Side-chain changes in a nanobody directed at the CTCK domain of Cerberus

The target is the C-terminal cystine knot (CTCK) domain of Cerberus, a secreted signalling antagonist from Xenopus laevis. The site lies along its β-strands, which offer hydrophobic side chains, backbone groups free to form hydrogen bonds, and a few charges.

The target sequence is: CKTLPFTQNIVHENCDRMVIQNNLCFGKCISLHVPNQQDRRNTCSHCLPSKFTLNHLTLNCTGSKNVVKVVMMVEECTCEAHKSN

The starting nanobody is: AVQLQASGGGFVQPGGSLRLSCAASGFTSRDSISGWFRQAPGKEREFVSSIIWRSGRTNYADSVKGRFTISRDNSKNTVYLQMNSLRAEDTATYYCAKLFLEERFLFDTYWGQGTQVTVSS

The predicted pose of the binder on its target:
């Protein structure tokens, strides 16, 4: 489970395109299924962001309207056990 | 439509504490990120803290780690920010937000009204 750099295009109708550099999380994590464990959930590990910031971005748009987007800027990824509902 | 009501701001001396609240109404069937941002006059709005609604996983800006704690109450659709050891640089208007994944790492956002936090000796 690792980060992979990628160029992200932020597009919204009638707004100037914004280009940022970000990271993906990718790679395998272990999934464990424990039979006969009624109160134990299946243990699935997912490759997820472990360290990130949330950037407030303002796009320039037609008609003097500003569109605000929030983007997760991923810094680190790790395998996280996920609790299913 | 999602509506957010932030409260709990005020005047406090350095080293003091405040607890902010952000109550949400509207719809909540989708997973979301709830978070706090702040904006000082003449500066851009900056990230403070977030919590992923379903997992409860938290994240903090480096400037507030160890001093601020985000938490949630699922039954009330409310997010809290406990701010301890406040400093003058924490003075800002604090905004709560609810973020829904639109596409890879990009979020559609709903903002609450700001609540003022002032830290002054």
């Amino acid at each position: 489970c690792k980060t992979l750099p990628f160029t992200q295009n932020i597009v919204h109708e009638n707004c100037d395109r914004m280009v940022i550099q970000n990271n993906l999380c990718f790679g395998k994590c272990i999934s464990l299924h424990v039979p006969n464990q009624q109160d134990r959930r299946n243990t699935c590990s997912h490759c997820l962001p472990s360290k990130f910031t949330l950037n407030h971005l303002t796009l320039n748009c037609t008609g003097s309207k500003n569109v605000v987007k929030v983007v997760m800027m991923v810094e680190e990824c790790t395998c996280e056990a996920h609790k299913s509902n | 439509a999602v509506q957010l009501q932030a409260s709990g701001g005020g005047f406090v001396q350095p080293g003091g504490s405040l607890r902010l609240s952000c109550a949400a109404s509207g719809f909540t069937s989708r997973d979301s990120i709830s978070g706090w941002f702040r904006q000082a006059p003449g500066k851009e709005r900056e990230f403070v803290s977030s919590i992923i609604w379903r997992s409860g996983r938290t994240n903090y800006a480096d400037s507030v780690k160890g001093r601020f704690t985000i938490s949630r109450d699922n039954s009330k659709n409310t997010v809290y920010l406990q701010m301890n050891s406040l400093r003058a640089e924490d003075t800002a208007t604090y905004y709560c937000a609810k973020l829904f994944l639109e596409e890879r790492f990009l979020f559609d956002t709903y903002w609450g009204q700001g609540t003022q936090v002032t830290v002054s000796s």

Residues are numbered sequentially along each chain, not by an antibody scheme. All structures and outcomes here are computed predictions, not laboratory measurements.

In the starting model, the binder's CDR3 loop forms backbone hydrogen bonds with target Val70 and Met72. Its framework covers target Leu54 and His56, while CDR2 reaches target Ser50, Phe52 and Glu80. Each design is made from, and compared with, the best so far, called the working design.

The first change is F107V. Phe107, in CDR3, rests against target Met72 and shares a backbone hydrogen bond with Val70. The design ranks lower and is set aside. No reliable binding pose emerges, possibly because the short, branched valine cannot cover the surface that the ring does.

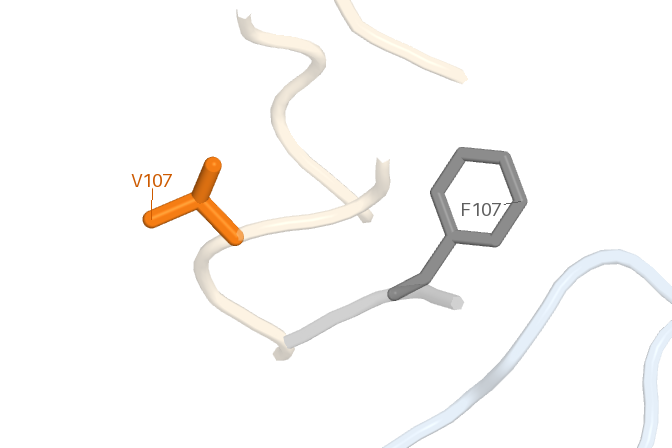
F107V, with the old binder overlaid on the new pose, the old side chain gray and the new one orange; target residues, blue elsewhere, are too distant to appear. Each close-up shows one of several predicted models, with close polar atoms joined by dashes; some don't hold up in repeat predictions, and the text doesn't count them.

R57Q+N59Q+F107L alters the same ring and two CDR2 residues. Arg57 forms a salt bridge with target Glu80 and bonds to the Ser50 backbone, while Asn59 touches target Phe52 and bonds to its backbone. The calculation disfavors the combination, which is dropped. The binder cannot be placed with confidence, and the loss cannot be assigned to any one change.

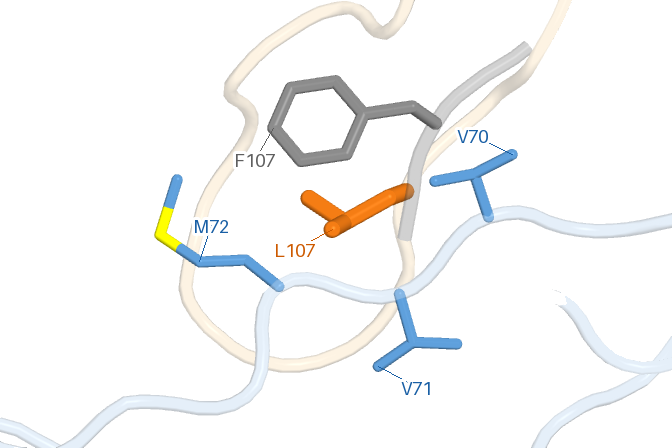
F107L beside target Val70, Val71 and Met72.

N59L+F105T+T109W replaces Asn59 along with two CDR3 residues: Phe105, which sits among target Phe6, Leu24, Met72 and Val74, and Thr109, which touches target Val70. The ranking is about level, and the working design stands. Leu59 still meets target Phe52, Thr105 gives up the hydrophobic cluster and bonds through its backbone to target Gln8, and Trp109 adds a hydrogen bond to the target's Val70 backbone. The pose shifts, bringing CDR1 to target His46, Leu48 and His82, which may offset lost framework and CDR2 contacts.

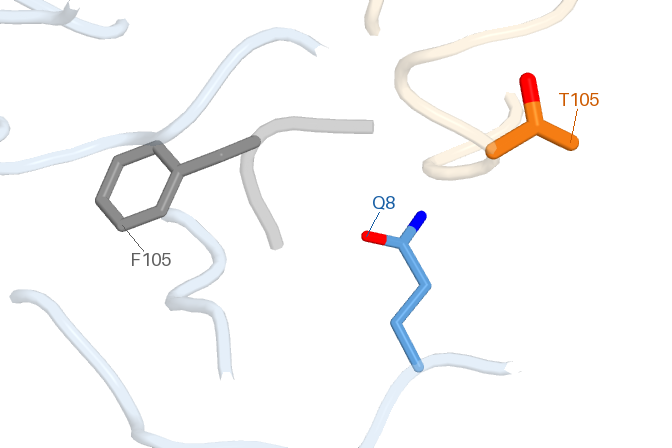
F105T with target Gln8, the old binder overlaid on the new pose.

F107Y adds a hydroxyl to the binder ring lying against target Met72. It ranks slightly higher and becomes the working design. Tyr107 keeps the backbone bond and lies against target Val70 as well as Met72, so a little more coverage of this strand may account for the small predicted gain.

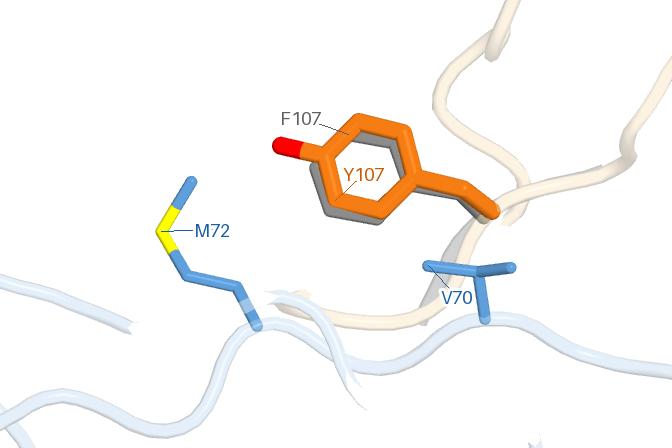
F107Y with target Val70 and Met72.

I52M+R57L falls within CDR2, where Ile52 has no consistent partner and Arg57 pairs with target Glu80. The calculation shows no real preference, and neither change is kept. Met52 also lacks a steady contact, and Leu57 only grazes target Lys83. The salt bridge may be dispensable, or its loss may be balanced by new contacts from binder Arg54 to target Asn85 and from binder Thr109 to the target's Val68 backbone.

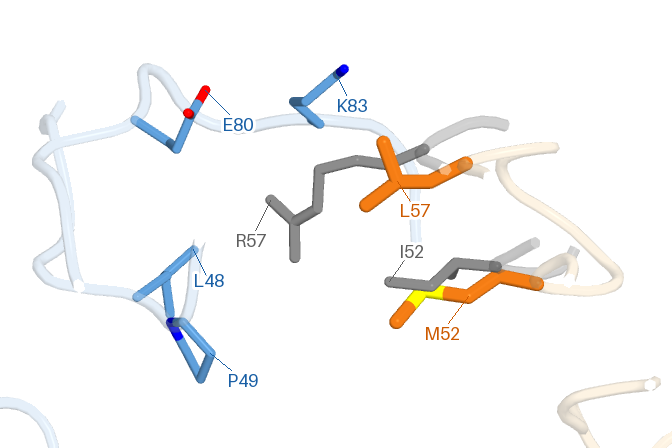
I52M+R57L with target Leu48, Pro49, Glu80 and Lys83.

T109L puts a larger, nonpolar side chain in place of the CDR3 threonine touching target Val70. The predicted loss is large, and the change is discarded. The model settles on no dependable pose. Leucine may fit poorly in the original arrangement, although size alone is an incomplete explanation, since tryptophan is tolerated here alongside other changes and a shifted pose.

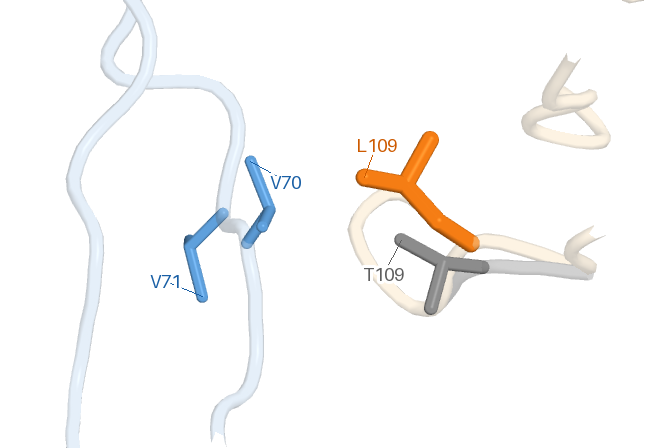
T109L with target Val70 and Val71, the old binder overlaid on the new pose.

F105Y+Y107F moves a hydroxyl between two CDR3 rings. Phe105 occupies the target's hydrophobic cluster around Leu24 and Val74, and Tyr107 covers target Val70 and Met72. This design is expected to be a stronger binder and is carried forward. Phe107 retains those contacts, while Tyr105 keeps the cluster, reaches target Pro49 and gains a hydrogen bond to the Cys25 backbone. Because the sequence now differs from the start only by F105Y, that change earns the credit, probably by adding a polar anchor to an already well-seated ring.

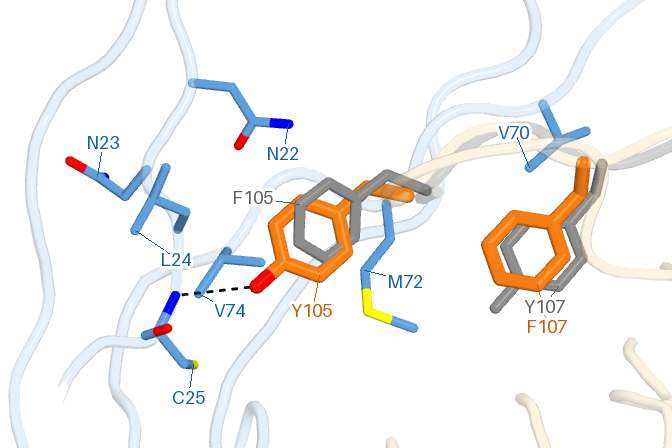
F105Y+Y107F with target residues including Leu24, Cys25, Val70, Met72 and Val74.

I33Y enlarges a CDR1 residue that only brushes target Leu54 and Met72. It ranks slightly lower and is not retained. Tyr33 makes fuller contact, with target Phe52 and Met72, so the contacts do not explain the small decline.

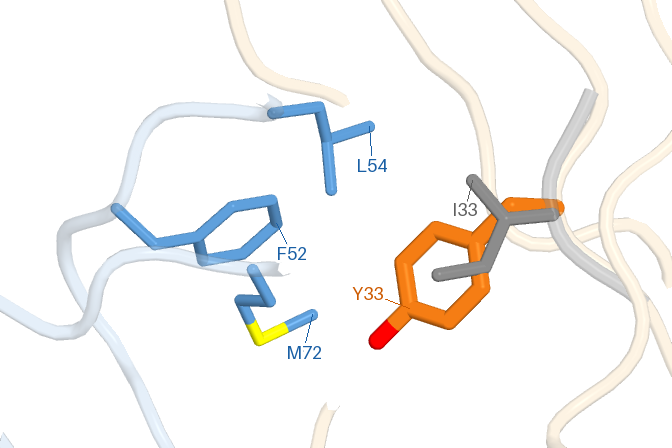
I33Y with target Phe52, Leu54 and Met72.

L99F introduces a ring at the base of CDR3, where Leu99 meets target Val70. The calculation strongly disfavors it, and leucine stays. Phe99 touches both Leu54 and Val70 of the target, but binder Phe37 loses those same partners and binder Arg45 leaves target His56. The ring appears to gain its contacts by crowding out the framework.

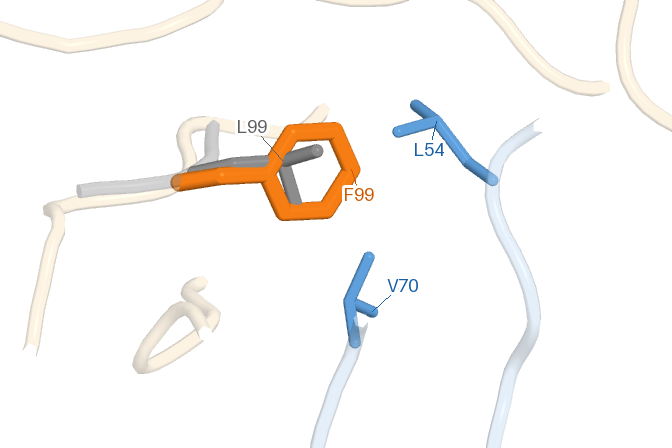
L99F with target Leu54 and Val70.

R57Y replaces the CDR2 arginine that engages target Glu80 and the Ser50 backbone. The result is a predicted loss, so arginine remains. Tyr57 preserves the backbone bond and lies against target Phe52 and Glu80, without the salt bridge. Farther away, binder Tyr105 loses target Pro49, and binder Asp108 loses a salt bridge to target Lys69. Since uncharged leucine is tolerated in an earlier pair of changes, the ring's disturbance of CDR3 is a likelier cause than the missing charge.

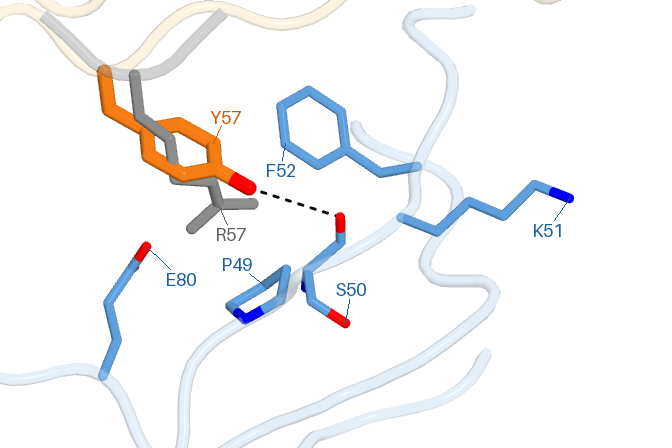
R57Y with target Pro49, Ser50, Lys51, Phe52 and Glu80.

R104V+Y105L+F107D rewrites the middle of CDR3. Arg104 lies across target Phe6 and Leu24, Tyr105 fills the adjoining cluster, and Phe107 covers target Val70 and Met72. The design ranks far lower and is dropped. It yields no trustworthy pose. Removing both rings and placing a charge by a hydrophobic surface could each be costly, but the effects cannot be separated.

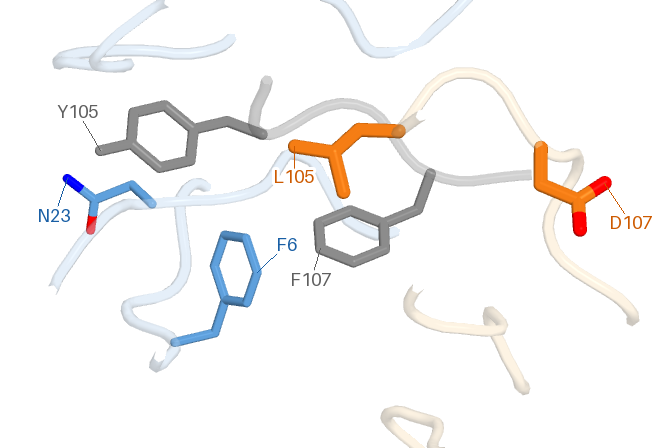
Y105L+F107D with target Phe6 and Asn23, the old binder overlaid on the new pose.

S32I+R104I+Y105F changes a CDR1 serine with no regular contact, the arginine over target Phe6 and Leu24, and the tyrosine bonded to target Cys25. It is expected to be a much weaker binder and is not adopted. Ile32 finds no steady partner, Ile104 retains only a backbone bond to target Gln8, and Phe105 keeps the cluster but lacks the Cys25 bond. Binder Asp108 also parts from target Lys69, and binder Lys65 approaches the like-charged target Lys51. Several of these effects probably add together.

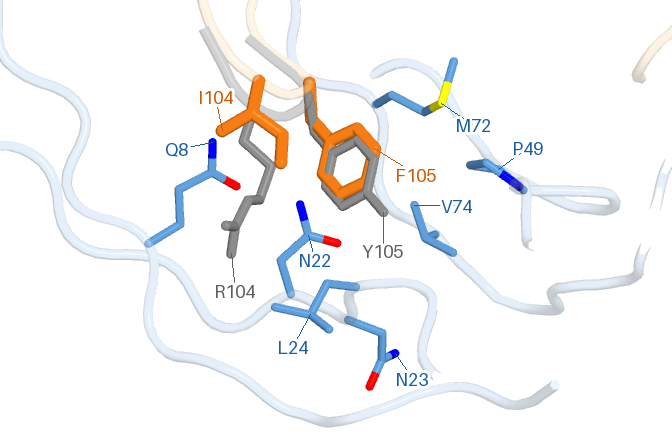
R104I+Y105F with target residues including Gln8, Leu24, Pro49, Met72 and Val74.

R104Q changes only the binder arginine that spans target Phe6 and Leu24. It ranks lower, leaving the working design in place. Gln104 keeps the backbone bond to target Gln8 but loses both hydrophobic partners. Again the salt bridge to target Lys69 breaks and binder Lys65 nears target Lys51, suggesting that arginine's long side chain helps to orient the binder.

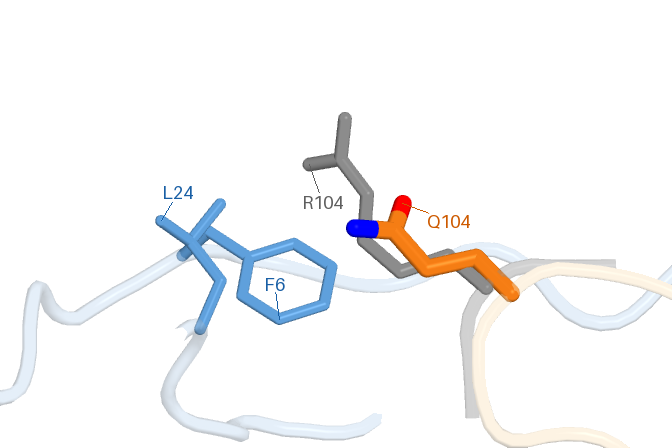
R104Q with target Phe6 and Leu24.

In I52M+F107Y+T109A, the outgoing Ile52 has no stable contact, Phe107 covers target Val70 and Met72, and Thr109 touches target Lys69 and Val70. The calculation favors the combination, and it becomes the working design. Met52 now reaches target Phe52, Tyr107 holds the same contacts as before, and Ala109 only skims target Val70. Methionine's reach, the added hydroxyl and reduced crowding at 109 may all contribute, but none is isolated in this background.

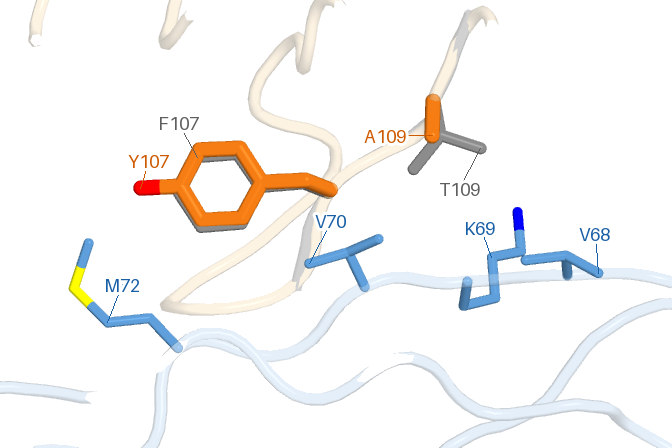
F107Y+T109A with target Val68, Lys69, Val70 and Met72.

R57S+E103S removes two binder charges: Arg57, paired with target Glu80, and Glu103, a CDR3 residue without a lasting contact. The ranking is essentially unchanged, and the working design is retained. Ser57 scarcely reaches target Glu80, Ser103 remains free, and some framework contacts with target His56, Val68 and Val70 lapse. The result again suggests that this salt bridge contributes little.

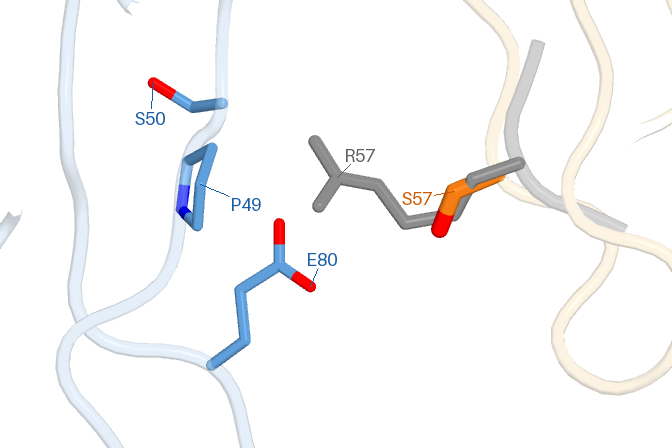
R57S with target Pro49, Ser50 and Glu80.

The best design overall carries I52M+F105Y+F107Y+T109A. It ranks far higher than the start, and its predicted interface is moderately confident.

Its sequence is: AVQLQASGGGFVQPGGSLRLSCAASGFTSRDSISGWFRQAPGKEREFVSSIMWRSGRTNYADSVKGRFTISRDNSKNTVYLQMNSLRAEDTATYYCAKLFLEERYLYDAYWGQGTQVTVSS

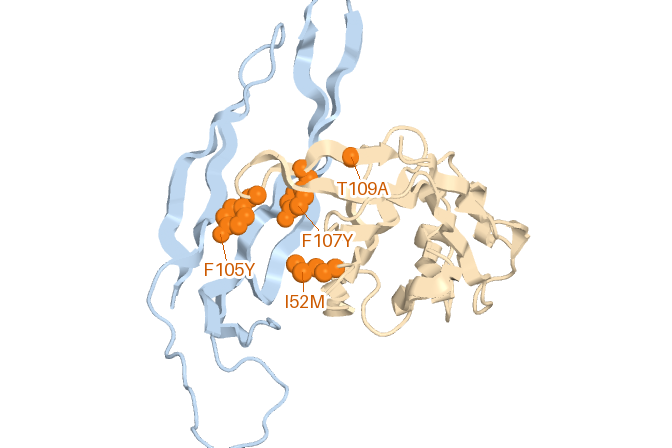
The whole final complex, with the target pale blue, the binder pale orange and the side chains that differ from the start as orange spheres.

The predictions favor a binder whose CDR3 pairs with the target backbone at Val70 and Met72 and covers the neighbouring hydrophobic surface with rings. Binder position 105 does best as tyrosine, which both fills the cluster and bonds to target Cys25. Position 107 prefers an aromatic residue, with tyrosine slightly ahead, and 104 prefers arginine. Around this core, binder Leu106 meets target Ile10, binder Glu102 and Asp108 pair with target Lys69, and framework Phe37, Arg45, Phe47 and Trp111 cover the target surface around Leu54 and His56. In CDR2, Asn59 and Met52 meet target Phe52, although the support for Met52, like that for Ala109, comes only from a combined change.

The calculations argue against leucine at binder position 109, phenylalanine at 99, tyrosine at 57 and, mildly, tyrosine at 33. Position 57 otherwise appears able to do without its charge. On this target, a larger side chain that makes more local contacts can still bring a predicted loss, especially when it displaces the framework or CDR3.